Scientist: The target is a four helix bundle protein from Chloroflexota.
Target sequence: MGTSLEELRMLQDAEQVADNIWNEIVAWDTFAQKVVGEQLARAVDSVGANIAEAFGRFHYGEKLRFLYYARGSLFETKYWLNRSLSRQLMTSEQKQTYARRLDGIARQINAFAASLKSQRQHHTGQTIREPDEMYITNNLQSPISESPIPESPISESPVLLAPTKERNEFL
Starting design, a minibinder of 69 residues: MRSIRDFFRDFLEERGLSADEVPDFEEVVDAFERLARSGDQEAQELARRVLRRHGLDPDEAFDAFLDFI
The structures and outcomes here all come from a computer model, and no experiment has checked them.
I'm thinking about F62→Y for the binder. F62 sits on helix 4 and rests against the target's R71 and F75. Worth it?

Colleague: Probably not; binding is predicted to fall, and by a lot. The model no longer gives a placement of Y62 that can be trusted, so there are no new contacts to read. Tyrosine keeps the aromatic ring but adds a polar hydroxyl, which may suit this greasy spot poorly. The starting design stays the parent.

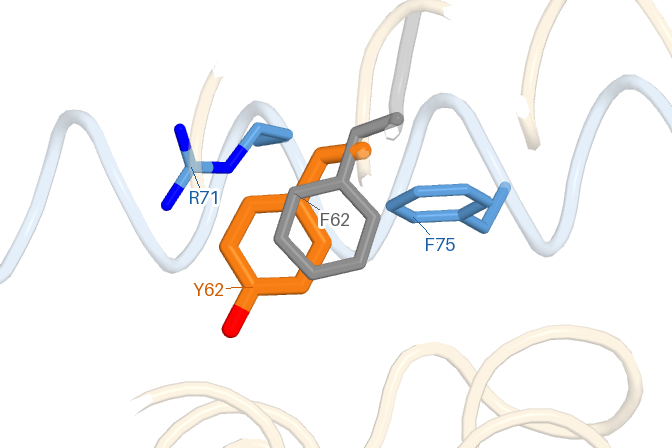
Close-up of F62→Y, with the old side chain in gray, the new one in orange and the target's R71 and F75 in blue. Each close-up shows one of several predicted models, with close polar atoms joined by dashes; only those that persist from model to model count as bonds in the text.

Scientist: Next, R48→L on helix 3. R48 lies along the target's Y68, but its positive charge is also close to the target's R71, another positive charge. Does the L48 mutant retain less affinity for the target than the parent?

Colleague: Yes, it is predicted to retain less, a plain loss. The binder shifts in the model, and L48 has no lasting contact with the target. The substitution does remove the clash of like charges, but leucine is shorter than arginine and may simply not reach Y68. The parent is unchanged.

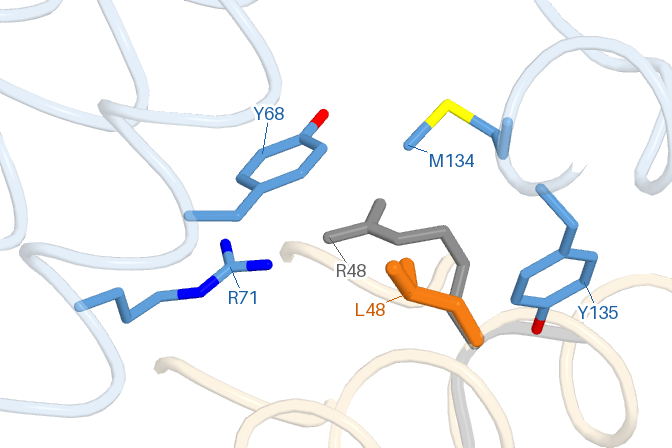
Close-up of R48→L, with the old binder laid onto the new pose and the target's Y68, R71, M134 and Y135 drawn.

Scientist: What about A36→I on helix 2? A36 only grazes the target's F75 and Y79. Is the substitution likely to be harmful to binding?

Colleague: Yes, likely harmful, with a large predicted drop. No reliable placement comes out for I36, so its contacts can't be described. Isoleucine is much bulkier than alanine, and one plausible reading is that there is little spare room here. A36 stays in the parent.

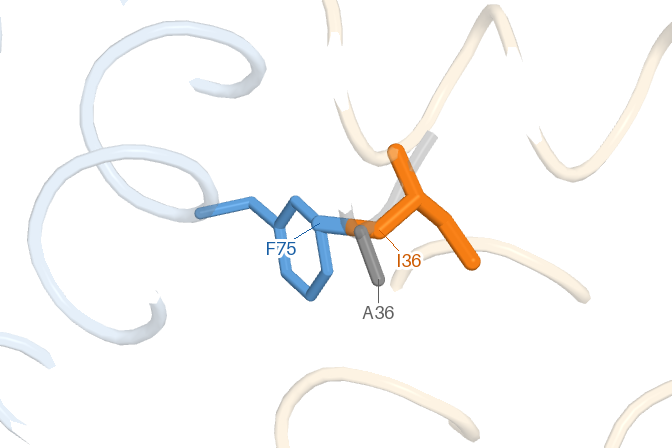
Close-up of A36→I, with the target's F75 drawn.

Scientist: Now I69→F, in the loop at the binder's very end. I69 sits against the target's F75 and K78, and its backbone hydrogen-bonds to the target's N82. Assuming the F69 mutant were built, would it beat the parent at binding the target?

Colleague: Probably not; it is predicted to fall short, by a plain margin. F69 still covers F75 and K78 and adds the target's Y79, which the binder's R37 now touches too. But the backbone hydrogen bond to N82 is no longer seen, and on helix 4, D59 loses its contact with the target's N110 and L66 loses the target's L74. The larger ring may gain surface locally at the expense of its neighbors. I69 stays.

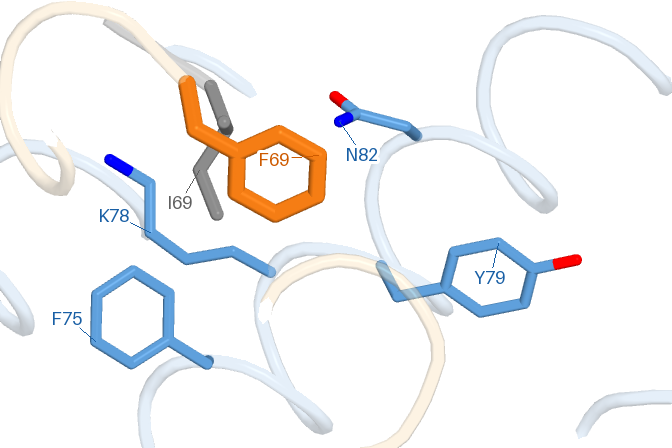
Close-up of I69→F, with the target's F75, K78, Y79 and N82 drawn.

Scientist: Back to helix 2, with L35→Q. L35 presses against the target's F75. Does the substitution strengthen how the binder holds onto the target?

Colleague: No, binding is predicted to get much weaker. The model finds no dependable position for Q35 against the target. Glutamine is polar, and F75 offers it an aromatic, greasy surface, so the likely cost is a lost hydrophobic contact. The parent keeps L35.

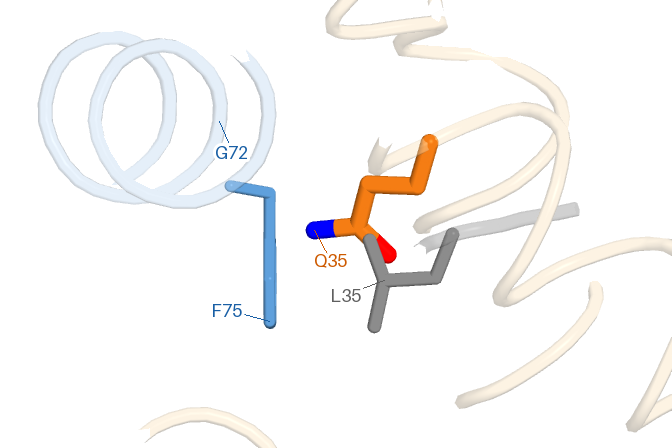
Close-up of L35→Q, with the target's G72 and F75 drawn.

Scientist: I'm thinking about L66→W on helix 4. L66 nestles among the target's L74, F75 and K78, and its backbone hydrogen-bonds to K78. Worth it?

Colleague: Probably not; a large fall in binding is predicted. W66 has no placement solid enough to interpret. Tryptophan is greasy too, so polarity isn't the obvious problem; its size may be, if the site is shaped around leucine. L66 remains in the parent.

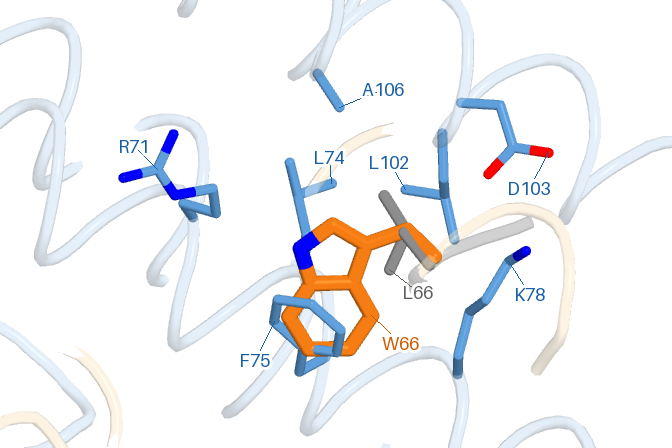
Close-up of L66→W, with the mutant laid onto the earlier design's pose and the target's R71, L74, F75, K78, L102, D103 and A106 drawn.

Scientist: Let me return to position 35, this time with L35→H. The leucine there touches the target's F75, and histidine would at least bring a ring. Does the H35 mutant retain less affinity for the target than the parent?

Colleague: Yes, it is predicted to retain far less. Again the model settles on no trustworthy pose. Histidine has an aromatic ring, but a polar one, so the inference drawn for glutamine fits here as well: this spot seems to want a greasy side chain. The parent still carries L35.

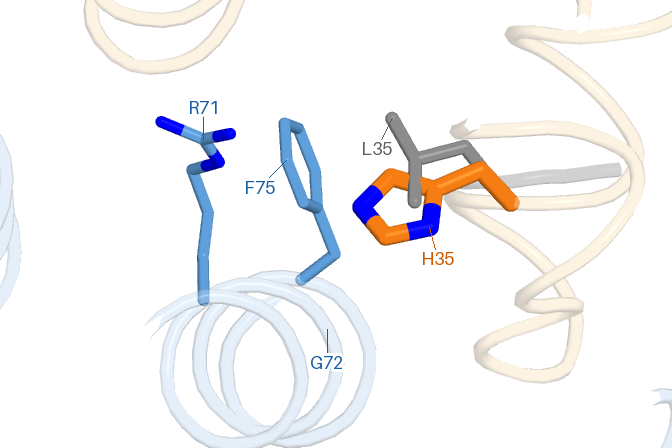
Close-up of L35→H, with the mutant laid onto the earlier design's pose and the target's R71, G72 and F75 drawn.

Scientist: And R48→M on helix 3? The arginine is still there in the parent, lying along the target's Y68 with its charge near the target's R71. Is the substitution likely to be harmful to binding?

Colleague: No, likely beneficial, with a plain predicted gain. M48 keeps the contact with Y68 and carries no charge to set against R71. Leucine is uncharged too, yet it lost Y68, so methionine's longer side chain may be what matters. The binder also shifts, and its R52 forms a salt bridge with the target's E130, which may contribute. M48 goes into the new parent.

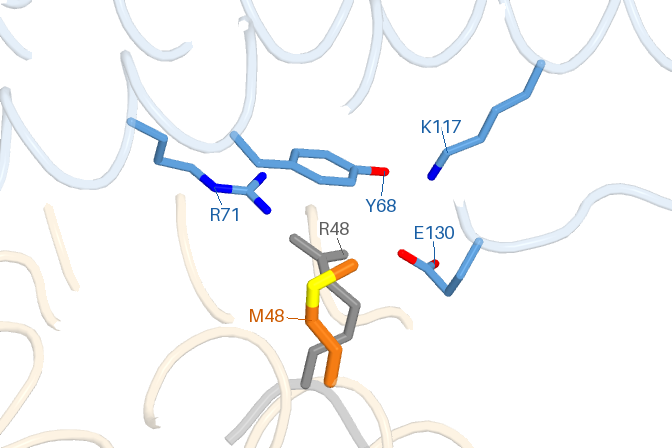
Close-up of R48→M, with the target's Y68, R71, K117 and E130 drawn.

Scientist: On that parent, consider L66→S. L66 touches the target's L74, F75 and K78, with its backbone hydrogen-bonded to K78. Assuming the S66 mutant were built, would it beat the parent at binding the target?

Colleague: Probably not; it is expected to fall short, by a plain margin. S66 keeps the backbone hydrogen bond and a contact with F75, and gains a hydrogen bond to the target's D103. It loses L74 and the side-chain contact with K78. The new hydrogen bond apparently doesn't repay the greasy surface given up by so small a residue. L66 stays.

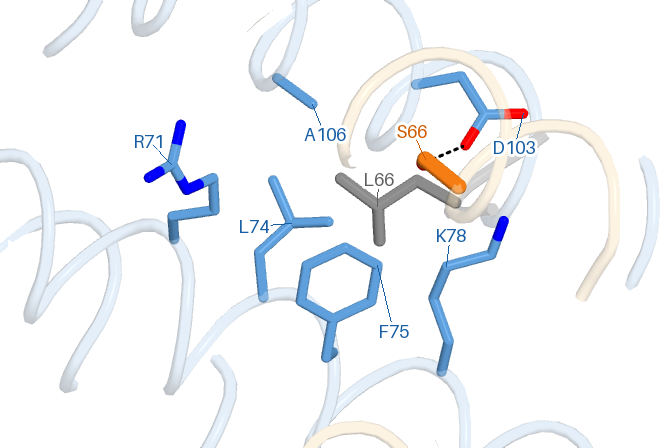
Close-up of L66→S, with the target's R71, L74, F75, K78, D103 and A106 drawn.

Scientist: Then Q41→N on helix 3. Q41 rests against the target's Y69. Does the substitution strengthen how the binder holds onto the target?

Colleague: Yes, it is predicted to strengthen binding, by a plain margin. The contacts don't explain why. N41 still rests against Y69, the binder shifts, and R52 actually loses some of its contact with E130. Asparagine is shorter than glutamine with the same polar group, but that alone is no firm reason. N41 joins M48 in the parent.

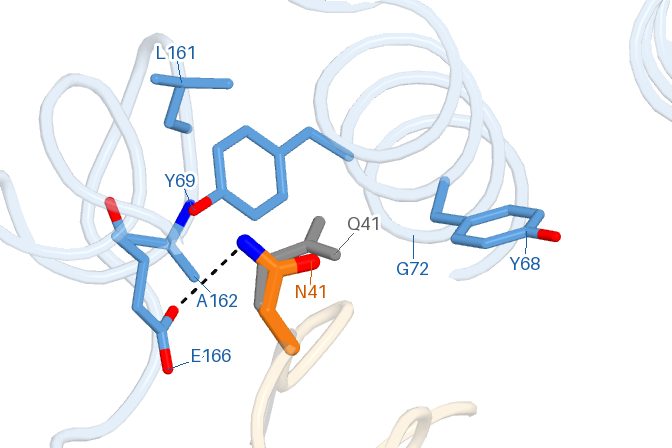
Close-up of Q41→N, with the old binder laid onto the new pose and the target's Y68, Y69, G72, L161, A162 and E166 drawn.

Scientist: I'm thinking about F62→L on helix 4. F62 still touches the target's R71 and F75. Worth it?

Colleague: Probably, yes. A plain gain in binding is predicted. L62 stays against R71 but loses F75, while nearby L66 now reaches the target's L74 and the binder's R52 moves away from the like charge of the target's K117. Leucine is smaller and wholly nonpolar, unlike the tyrosine tried here, and may let the helix settle better, though the binder shifts as a whole. L62 enters the parent.

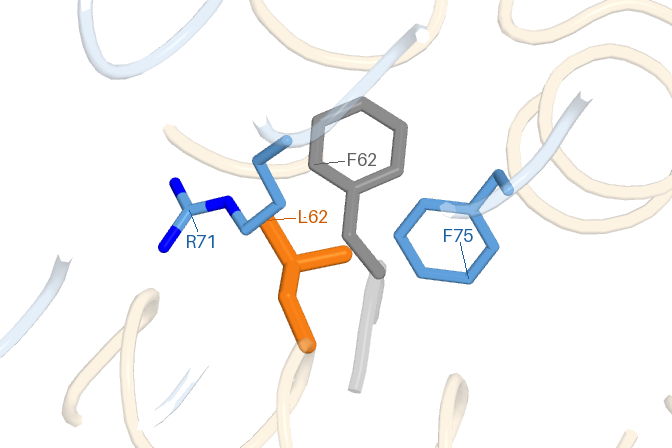
Close-up of F62→L, with the target's R71 and F75 drawn.

Scientist: D10→E on helix 1 is next. D10 has no lasting contact with the target. Does the E10 mutant retain less affinity for the target than the parent?

Colleague: No, it is predicted to retain about the same. E10 doesn't touch the target either, and the negative charge is preserved, so little reason for a change is visible. The parent keeps D10.

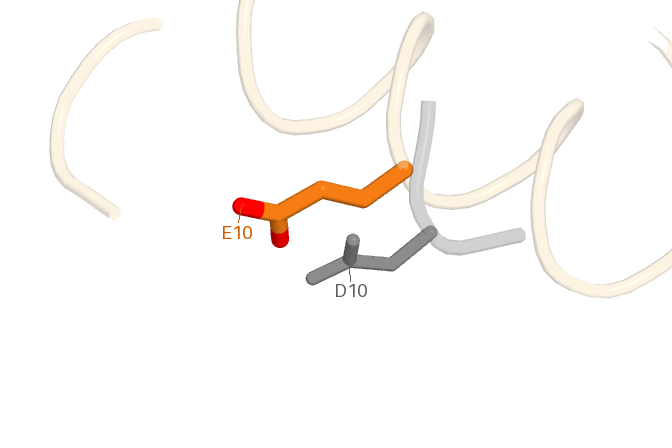
Close-up of D10→E, where no target residue is close enough to be drawn.

Scientist: I'd like to revisit I69→F now that the parent has changed. I69 still lies against the target's F75 and K78, with its backbone hydrogen-bonded to N82. Is the substitution likely to be harmful to binding?

Colleague: No, likely neutral this time. F69 again covers F75, K78 and Y79 without the hydrogen bond to N82, and the binder shifts. The losses at D59 and L66 seen earlier don't recur, which may be why the ring is better tolerated in this parent. With no predicted gain, I69 stays.

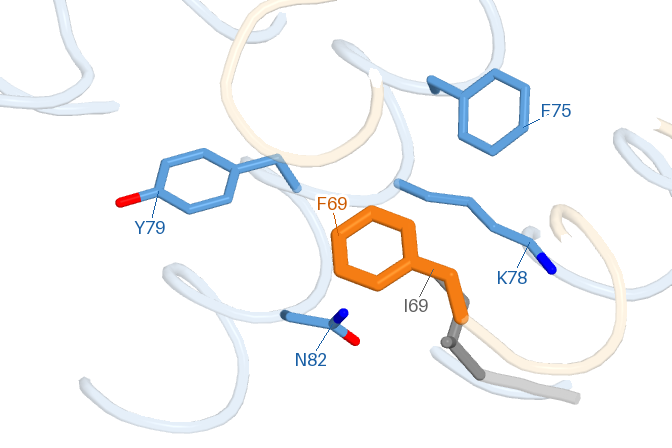
Close-up of I69→F in the later parent, with the target's F75, K78, Y79 and N82 drawn.

Scientist: How about E42→Y on helix 3? E42 makes no lasting contact with the target. Assuming the Y42 mutant were built, would it beat the parent at binding the target?

Colleague: Probably not; they'd be about even, by prediction. Y42 does find the target's P150, a reasonable partner for an aromatic ring, and the binder shifts. One added contact at this spot seems to buy nothing overall. E42 stays.

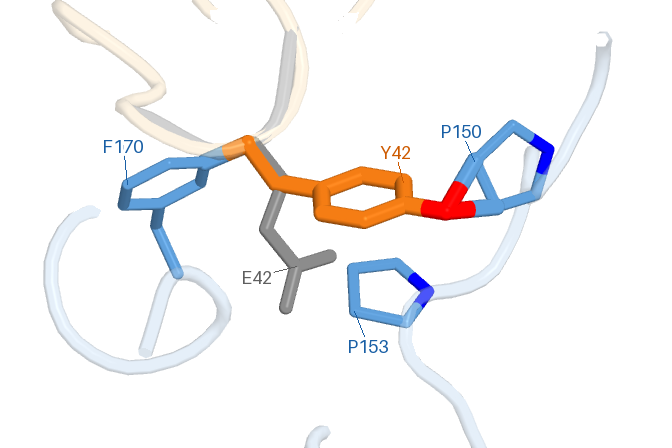
Close-up of E42→Y, with the old binder laid onto the new pose and the target's P150, P153 and F170 drawn.

Scientist: Now D67→R on helix 4. D67 holds its negative charge close to the target's D103, also negative. Does the substitution strengthen how the binder holds onto the target?

Colleague: Yes, it is predicted to strengthen binding, by a plain margin. R67 lies against D103, so a repelling pair becomes an attracting one, which is the likely reason. R67 is carried into the parent.

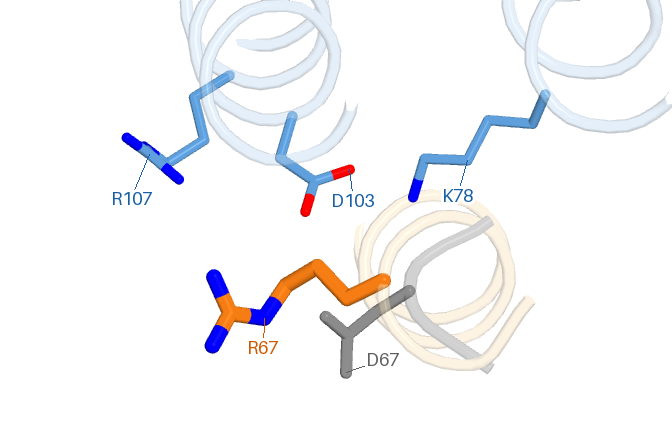
Close-up of D67→R, with the target's K78, D103 and R107 drawn.

Scientist: I'm thinking about D63→N, also on helix 4. In this parent D63 only brushes the target's A106, R107 and N110. Worth it?

Colleague: Not for binding; no real change is expected. N63 picks up hydrogen bonds to the backbone of A106 and to N110, and sits against A106, while the binder shifts. The contacts look richer, and they don't explain why the prediction stays level. D63 is kept.

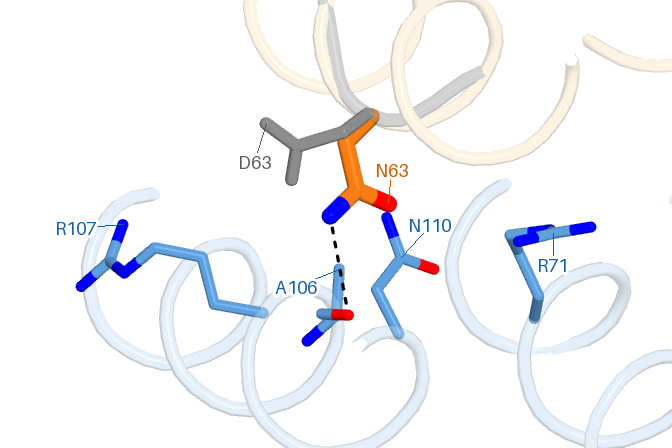
Close-up of D63→N, with the old binder laid onto the new pose and the target's R71, A106, R107 and N110 drawn.

Scientist: So which design comes out on top?

Colleague: The parent with R48→M, Q41→N, F62→L and D67→R together. Its binding is predicted to be far stronger than the starting design's, and the model is confident in its interface.
Final design: MRSIRDFFRDFLEERGLSADEVPDFEEVVDAFERLARSGDNEAQELAMRVLRRHGLDPDEALDAFLRFI

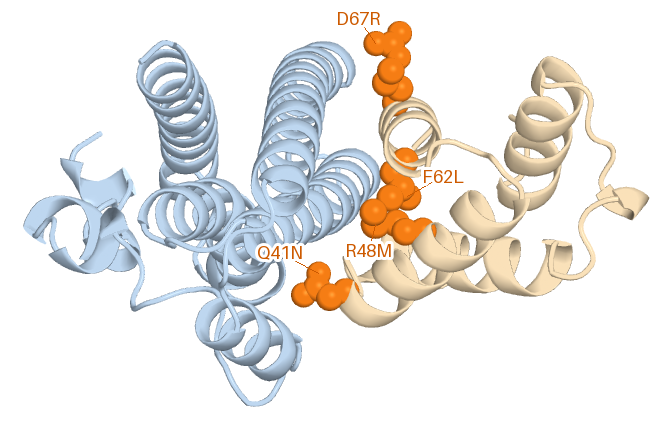
The whole final complex, with the target pale blue, the binder pale orange and the side chains that differ from the start shown as orange spheres.

Scientist: What does this target want from a binder?

Colleague: The predictions favor a greasy patch built around the target's F75. In the binder, L35, L62, F65, L66 and I69 all meet it. Position 35 should stay hydrophobic, since both polar replacements are predicted to be very costly. Position 66 favors leucine: tryptophan and serine both lose, perhaps for being too big and too small and polar. Position 62 favors leucine over phenylalanine, with tyrosine far behind. At 69, isoleucine is a safe choice; phenylalanine looks worse or merely even, depending on the parent. F65 was never varied, so its importance is only inferred from its contact.

Around that patch, polarity and charge matter. Position 48 favors a long, uncharged side chain that reaches the target's Y68, as methionine does. Position 67 favors a positive charge beside the target's D103. D59 forms salt bridges with the target's R71 and K117, and Q44 hydrogen-bonds to R71 and the backbone of Y68; neither was varied, but both look worth keeping. Asparagine is favored at 41, for reasons the contacts leave open.

What to avoid: polar groups facing F75, extra bulk at 36 or 66, and a negative charge next to D103. Nor should a new contact be taken as a gain in itself, since those added at 42 and 63 left predicted binding about where it was.